# Editing a minibinder against a Roseburia flagellar protein

The target is the flagellar hook-associated protein 2 C-terminal domain-containing protein from Roseburia.

Target sequence: MSTKVSSGVSLSTNYFLRNFYTNNQKAAKTSGRSGYSNVELSYEDSRALNRAAKRISKSDFGSDTDEKDDDLNDTSKAAIEAFVDTYNYTVTSGKSSSDYETKRYVKQLNTLSKKHADELEDLGITINSDGTLDLNKDLLKTANNSKARKLLSPDQEYPQKLVKLSRKMNSAVQENIMSLISTQNMHIDISL

Starting binder sequence: SMYEEFAGRLEYFRDKLQRGEKLTPAEFSELMSILANAGKLAPDEEEDIVDRGWRILLIILFHN

Here is the predicted structure of the unmutated complex.
């Protein structure tokens, strides 16, 4: 079953892969997931989560010295929504992986989020039994900067470990790709 | 520049695979050499080259 993945990659499919992987950080789109292997999805999803976690770390959640504790601005809410979306894709594709190391990093993401469950709930985020996150956008609308700073400021554990774990997962997927290439090398028709 | 040279070669490999052609053994070796030498680039250039290289490997593995 060496060619169960479509060998007829279309020009539009290649443009999709290029645009998706080169990252439109402001409008990350969920599109065209059918037709891709779990390995391809895990590579993309873990990379997207890493970028979303870095975007969170750069978001402006105000300061403890501000006179008012404002509600989250639209940019910050969008960053949190993108984080939840990419987190859920990463957990879903990673849980389905046949690669032990990939699954292990998904478990570490789950453990990290459970450690911070109360702060996540302050932002309208709850942890589902399957390890994905449920975002209540109505609750997020009423969340303020101080609640977001407690969890998501760049000096906090949560975004720092999200960046680290998503990178480690992406590296584990890279190692899996190399293992599959090595195993399949005698089945790949490489001209001499 | 080194970045432009690497990016050009990776684009050539991607376009070749897109046409349904296969990389020669020498071309595959060159791909792996580019990935091995990406660390000599500035960090943002390295990230771009590495990502392009892994996407090409995924095409080889699942779409070629």
């Amino acid at each position: 079953m060496s060619t169960k993945v479509s060998s007829g990659v279309s020009l539009s499919t290649n443009y999709f892969l290029r645009n998706f992987y080169t990252n439109n950080q402001k409008a990350a789109k969920t599109s065209g997931r059918s037709g891709y292997s779990n390995v391809e999805l895990s590579y993309e999803d873990s990379r997207a989560l890493n970028r979303a976690a870095k975007r969170i770390s750069k978001s402006d959640f105000g300061s403890d010295t501000d006179e008012k504790d404002d509600d989250l601005n639209d940019t910050s809410k969008a960053a949190i929504e993108a984080f939840v979306d990419t987190y859920n894709y990463t957990v879903t594709s990673g849980k389905s992986s046949s690669d032990y190391e990939t699954k292990r990093y998904v478990k570490q993401l789950n453990t990290l989020s459970k450690k911070h469950a109360d702060e996540l709930e302050d932002l309208g985020i709850t942890i589902n039994s399957d390890g994905t996150l449920d975002l209540n956008k109505d609750l997020l609308k009423t969340a303020n900067n101080s609640k977001a700073r407690k969890l998501l400021s760049p000096d906090q554990e949560y975004p720092q470990k999200l960046v680290k774990l998503s990178r480690k997962m992406n590296s584990a997927v890279q190692e899996n790709i190399m293992s599959l290439i090595s195993t399949q090398n005698m089945h790949i028709d490489i001209s001499l | 520049s080194m970045y432009e040279e690497f990016a050009g070669r990776l684009e050539y490999f991607r376009d070749k695979l897109q046409r349904g052609e296969k990389l020669t053994p020498a071309e595959f070796s060159e791909l792996m050499s580019i990935l091995a030498n990406a660390g000599k680039l500035a960090p943002d250039e390295e990230e771009d080259i590495v990502d392009r290289g892994w996407r090409i490997l995924l095409i080889i593995l699942f779409h070629n």

All structures and outcomes here are predictions from a model, and none has been checked by experiment.

## Trial 1: Leu61 to Ile

The predicted affinity of the Leu61 to Ile variant comes out behind that of the starting binder, our first baseline. Leu61, on the binder's third helix, rests against target Leu180, Ile181 and Gln184. With Ile there, the model cannot place the binder reliably. Ile is just as hydrophobic but branches closer to the backbone, so it may fit this patch or the helix less well. Leu61 stays.

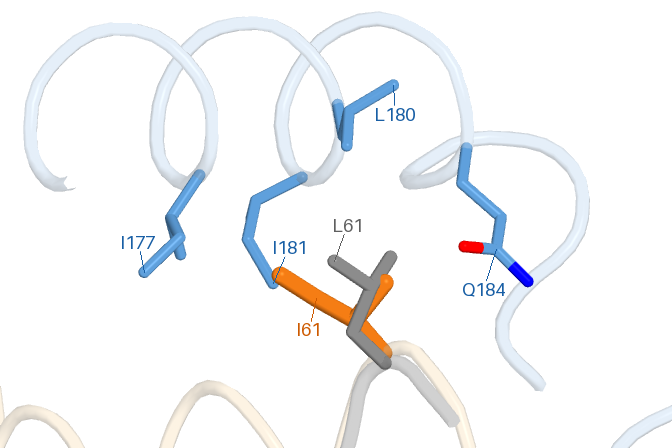
Leu61 to Ile, laid onto the baseline pose, with the old side chain gray, the new one orange, and target Ile177, Leu180, Ile181 and Gln184 blue. These views use one predicted model apiece and draw its polar contacts as dashes; some don't hold up in repeat predictions, and the text doesn't count them.

## Trial 2: Ala7 to Tyr

The Ala7 to Tyr variant's computed affinity seems about the same as the baseline's. The pose shifts, but neither side chain at this first-helix position keeps in contact with the target, which may be why the added ring matters so little. The baseline is unchanged.

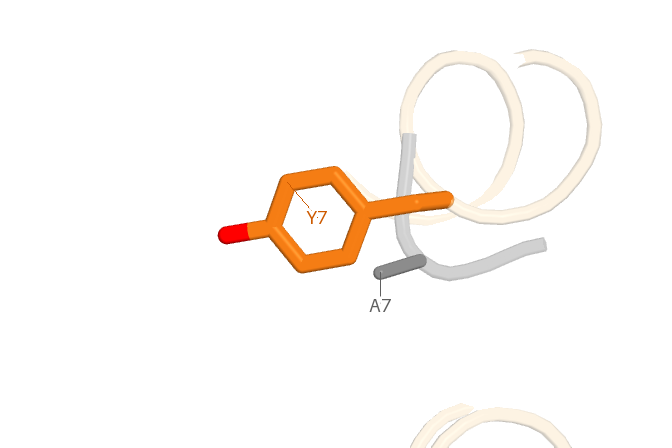
Ala7 to Tyr, with no target residue near enough to draw.

## Trial 3: Glu47 to Asp

Per the model, Glu47 to Asp probably does little to affinity. Binder Glu47, on the third helix, forms a salt bridge with target Arg47. Asp is one carbon shorter and keeps that bridge, although the binder adopts a different pose. Either acid appears able to serve here, and the baseline keeps Glu.

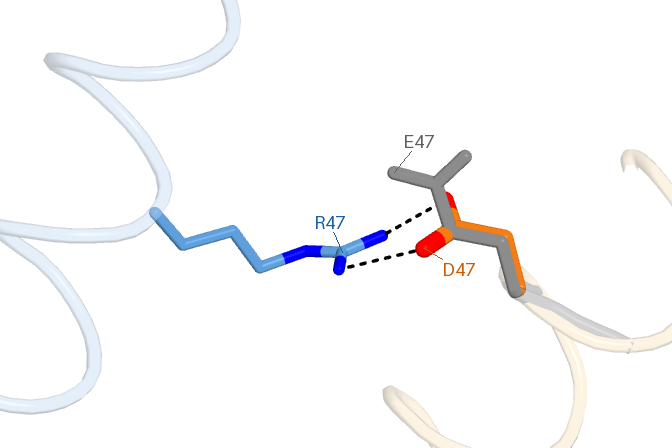
Glu47 to Asp beside target Arg47, with the old binder laid onto the new pose.

## Trial 4: Lys22 to Gly

Applied to this binder, Lys22 to Gly is predicted to be roughly neutral for binding. Lys22 sits in a binder loop and only grazes target Asp189. Gly loses that contact and the pose shifts, suggesting that these opposite charges contribute little. The edit is not carried forward.

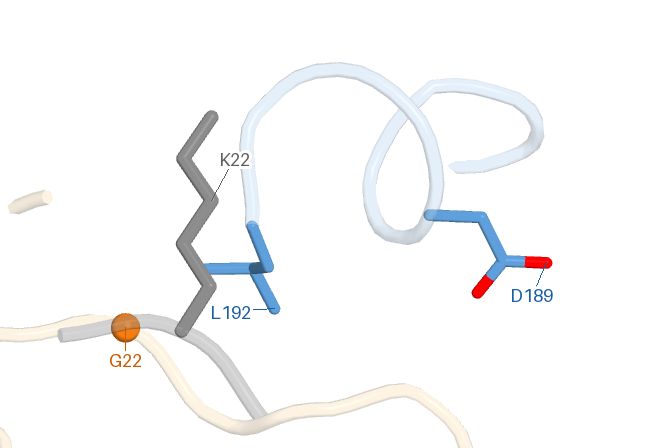
Lys22 to Gly, with target Asp189 and Leu192.

## Trial 5: Gln18 to Met and Leu58 to Arg

For Gln18 to Met with Leu58 to Arg, the model predicts severely impaired binding. Gln18, on the binder's first helix, has no lasting target contact, whereas Leu58, on the third, nestles against target Glu40, Tyr43 and Ile177. The variant has no dependable pose.

Arg might look like a partner for target Glu40, but burying a long, charged side chain beside Tyr43 and Ile177 could cost more than the pairing returns. That is a plausible cause, though the edits are not tested separately. Both are dropped.

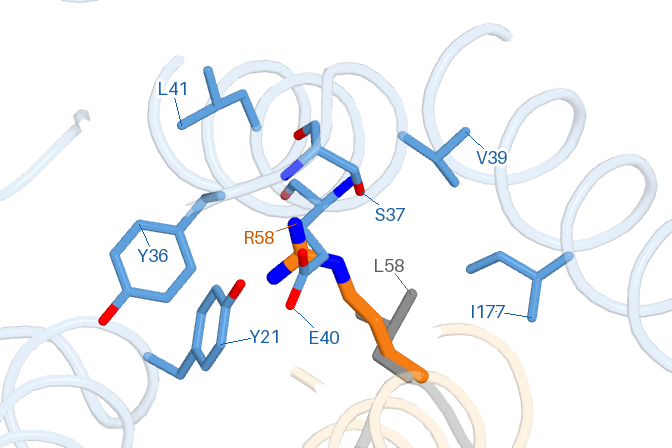
Leu58 to Arg, laid onto the baseline pose, among target residues including Tyr21, Val39, Glu40 and Ile177.

## Trial 6: Ile60 to Lys and Leu61 to Pro

With Ile60 to Lys and Leu61 to Pro, affinity is expected to decrease sharply. In the baseline, binder Ile60 leans on target Ile188, while Leu61 covers target Leu180, Ile181 and Gln184. The model finds no convincing placement for the variant. Lys brings charge to a nonpolar contact, and Pro, which cannot donate a backbone hydrogen bond, may distort the end of the third helix. Either could contribute, and neither is kept.

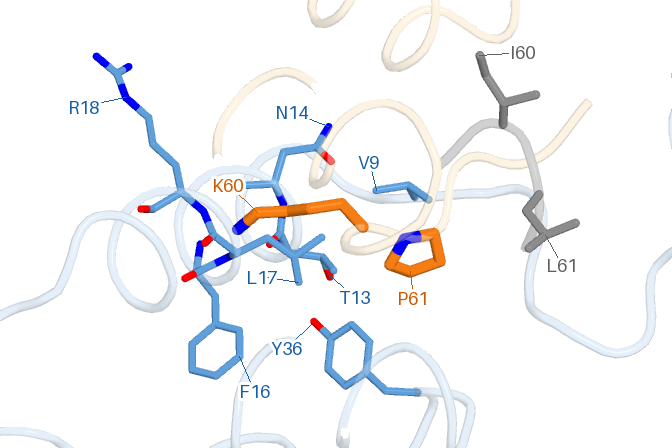
Ile60 to Lys and Leu61 to Pro, laid onto the baseline pose, with target residues including Phe16, Leu17, Arg18 and Tyr36.

## Trial 7: Met32 to Ile and Phe62 to Trp

Set against the baseline, the variant with Met32 to Ile and Phe62 to Trp comes out far behind in modelled affinity. Met32, on the binder's second helix, meets target Met178, and Phe62, on the third, lies against target Ser37, Val39 and Glu40. The new pose is too uncertain to read contacts from. Both replacements remain hydrophobic, so shape may be the issue: Ile is stiffer than Met, and Trp is larger than Phe. The baseline stands.

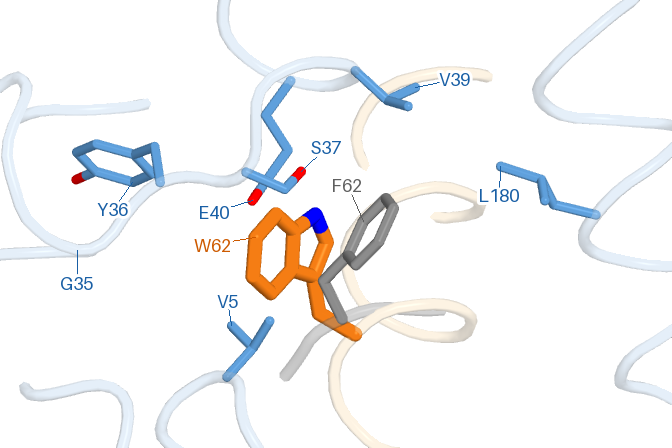
Phe62 to Trp, laid onto the baseline pose, with target residues including Ser37, Val39, Glu40 and Leu180.

## Trial 8: Leu23 to Phe

Seemingly, the Leu23 to Phe variant's predicted affinity is level with the baseline's. Leu23, in a binder loop, makes no consistent target contact, while Phe brushes target Ile190 and Ser191. As the pose shifts, binder Arg55 gains contact with target Leu17. However, the binder loses Glu47's salt bridge to target Arg47, Asp51's hydrogen bond to target Tyr43 and Leu61's contact with target Leu180. Gains and losses may cancel, and Leu23 is retained.

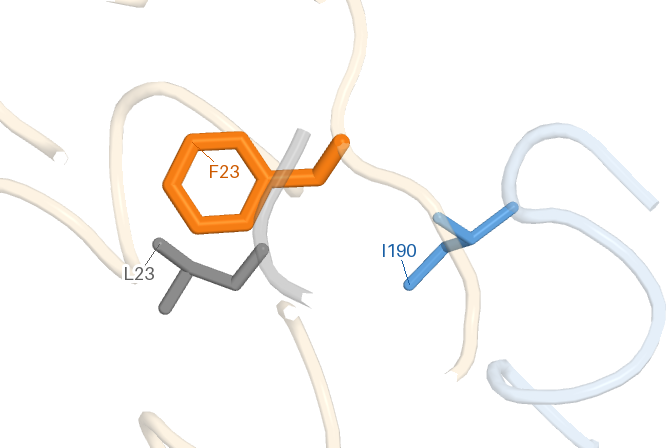
Leu23 to Phe beside target Ile190.

## Trial 9: Phe28 to Ile and Phe62 to Trp

Per the model, Phe28 to Ile with Phe62 to Trp probably lowers affinity. Phe28, on the binder's second helix, just reaches target Ile181, and Phe62 covers target Ser37, Val39 and Glu40. No trustworthy pose emerges for the variant. Trp62 now features in two setbacks, which casts suspicion on its bulk, but each includes another edit. Both changes are discarded.

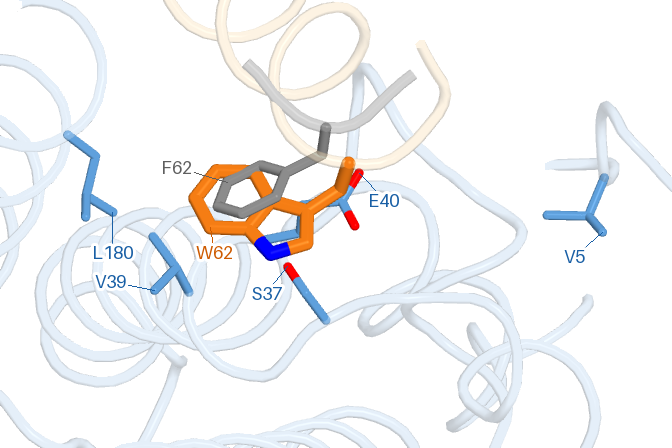
Phe62 to Trp, with target Val5, Ser37, Val39, Glu40 and Leu180.

## Trial 10: Lys22 to Arg

Lys22 to Arg is predicted to be detrimental to binding. The binder loop keeps its positive charge, but its faint contact with target Asp189 disappears and the pose shifts. Gly loses the same contact without penalty, so the contacts do not explain this result. Lys22 stays.

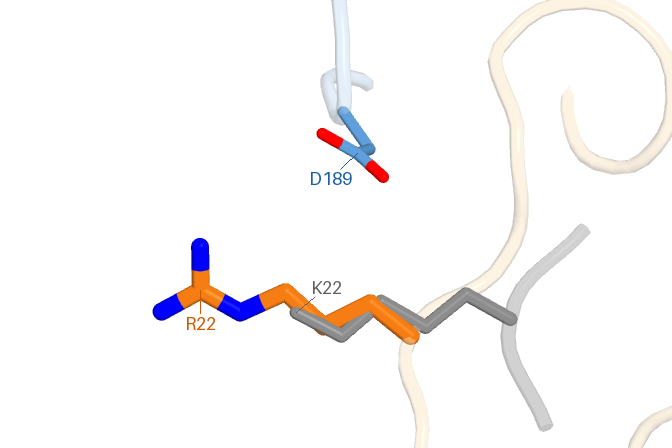
Lys22 to Arg, with target Asp189.

## Trial 11: Trp54 to Tyr and Leu58 to Lys

The model's output for Trp54 to Tyr with Leu58 to Lys is greatly impaired binding. Binder Trp54 spans target Tyr43, Gln174, Ile177 and Met178. Leu58, one turn along the third helix, shares target Tyr43 and Ile177 and also meets Glu40. The variant cannot be positioned with confidence. As in trial 5, a positive charge replaces Leu58, which hints that the site needs a nonpolar side chain, although the smaller ring at 54 may also matter. Neither edit is adopted.

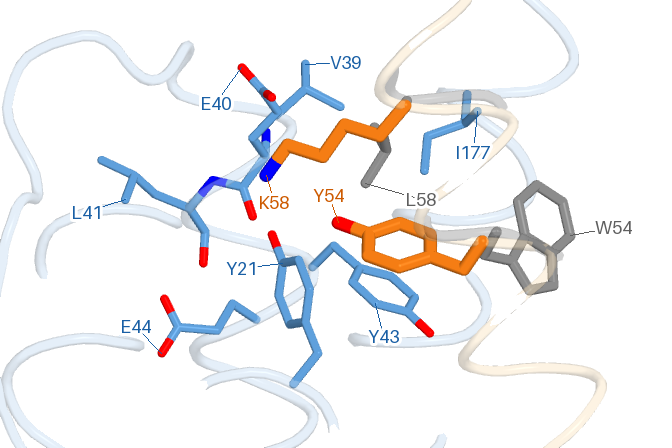
Trp54 to Tyr and Leu58 to Lys, laid onto the baseline pose, with target residues including Glu40, Tyr43, Glu44 and Ile177.

## Trial 12: Lys22 to Ala and Ile60 to Met

After Lys22 to Ala and Ile60 to Met, predicted affinity more or less stays put. The binder gives up its light touch on target Asp189 and its contact with target Ile188. In the shifted pose, binder Glu47 gains a salt bridge to target Arg51, and Leu61 reaches target Ile177. The old contacts may be dispensable, or the new ones may compensate. The baseline remains the starting design.

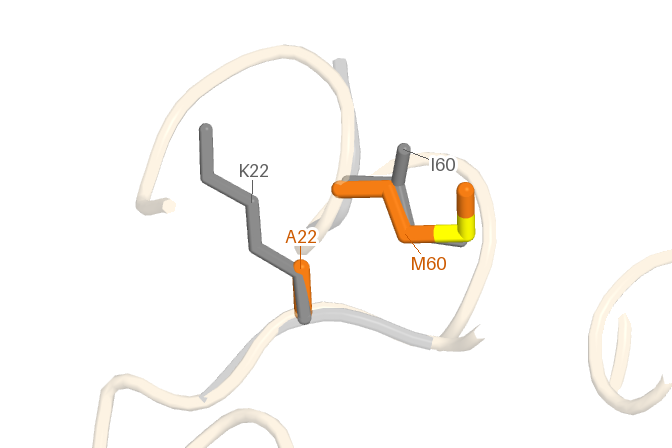
Lys22 to Ala and Ile60 to Met, with the old binder laid onto the new pose and no target residue close enough to draw.

## Trial 13: Trp54 to Gln

The predicted affinity of the Trp54 to Gln variant comes out far ahead of the baseline's. Gln keeps the contacts with target Tyr43 and Gln174 but loses those with Ile177 and Met178. Meanwhile the pose shifts: binder Phe28 settles against target Ile181 and Asn185, and binder Leu57 gains target Ile177.

One reading is that the bulky Trp keeps other residues from seating well. A side chain can touch a broad patch and still be worth replacing. This variant becomes the baseline.

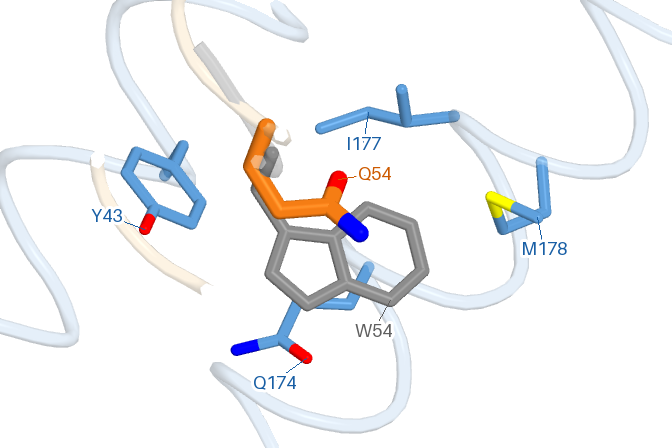
Trp54 to Gln, with target Tyr43, Gln174, Ile177 and Met178.

## Trial 14: Ala7 to Tyr and Gln54 to Phe

With Ala7 to Tyr and Gln54 to Phe, computed affinity appears higher than the new baseline's. The pose shifts, and binder Phe54 holds target Tyr43 and Gln174 while recovering Ile177 and Met178. Its single ring may supply nonpolar contact without the bulk of Trp.

Binder Tyr7 again has no stable target contact and is neutral in trial 2, so Phe54 is the likelier contributor, though it is not tested alone. Both edits enter the baseline.

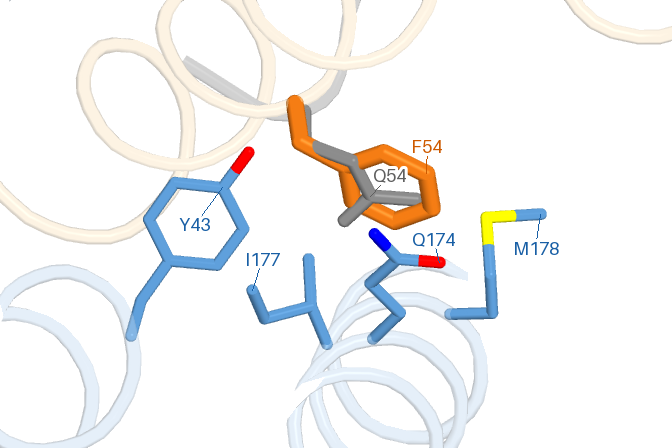
Gln54 to Phe, with target Tyr43, Gln174, Ile177 and Met178.

## Trial 15: Leu61 to Trp and Phe62 to Gln

According to the model, Leu61 to Trp with Phe62 to Gln probably lowers affinity a great deal. Binder Trp61 keeps Leu's contacts with target Leu180 and Ile181, adds Ser37, Val39 and Gln184, and makes a backbone hydrogen bond to Gln184. Binder Gln62, however, only skims target Glu40, where Phe covers Ser37, Val39 and Glu40. The pose shifts, and binder His63 loses its hydrogen bond to target Glu40.

The extra contacts may not repay the loss of the Phe ring, or Trp may itself displace the helix. Neither edit is kept.

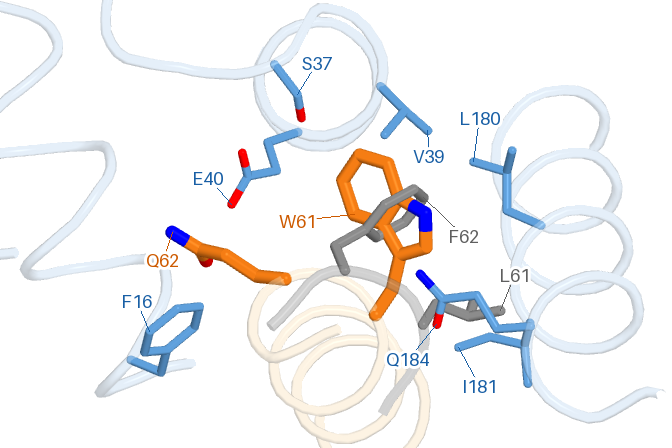
Leu61 to Trp and Phe62 to Gln, with target residues including Ser37, Val39, Glu40, Leu180, Ile181 and Gln184.

## The resulting design: Ala7 to Tyr and Trp54 to Phe

The best design overall comes from trial 14. It is predicted to bind far better than the start, and its interface is modelled with confidence.

Final binder sequence: SMYEEFYGRLEYFRDKLQRGEKLTPAEFSELMSILANAGKLAPDEEEDIVDRGFRILLIILFHN

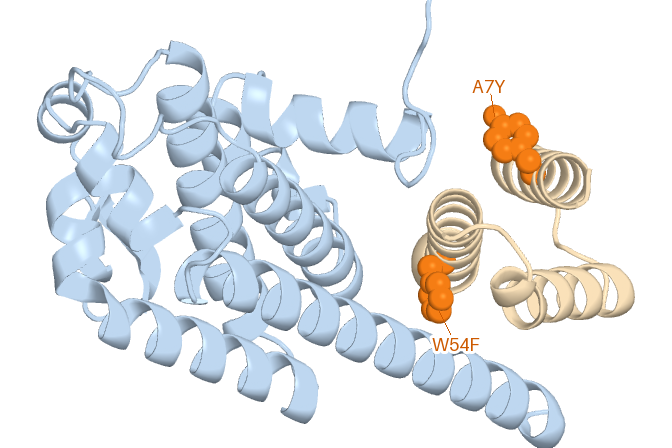
The whole final complex, with the target pale blue, the binder pale orange, and the changed side chains, Tyr7 and Phe54, as orange spheres.

## What this target wants from a binder

The predictions favor a hydrophobic face on the binder's third helix. Phe54 covers target Tyr43, Gln174, Ile177 and Met178, while Leu57, Leu58 and Leu61 together line target Ile177, Leu180 and Ile181. Phe62 lies over target Ser37, Val39 and Glu40. From the second helix, Phe28 and Met32 meet target Ile181 and Met178. At position 54, something smaller than Trp is favored: Gln does well, and the design carrying Phe does best.

Polar contacts border this face. Binder Glu47 and Asp51 pair with target Arg47, and Asp also serves at binder position 47. Asp51 hydrogen-bonds to target Tyr43, Arg55 pairs with target Glu44 despite lying near the like charge of Arg47, and His63 hydrogen-bonds to target Glu40.

The predictions disfavor Ile at binder position 61 and, for unclear reasons, Arg at 22. Paired edits also caution, less conclusively, against positive charge at 58, Pro or Trp at 61, and Trp or Gln at 62. The other changes at peripheral positions 7, 22 and 23 show no predicted gain of their own, so the fit of the hydrophobic face deserves attention first.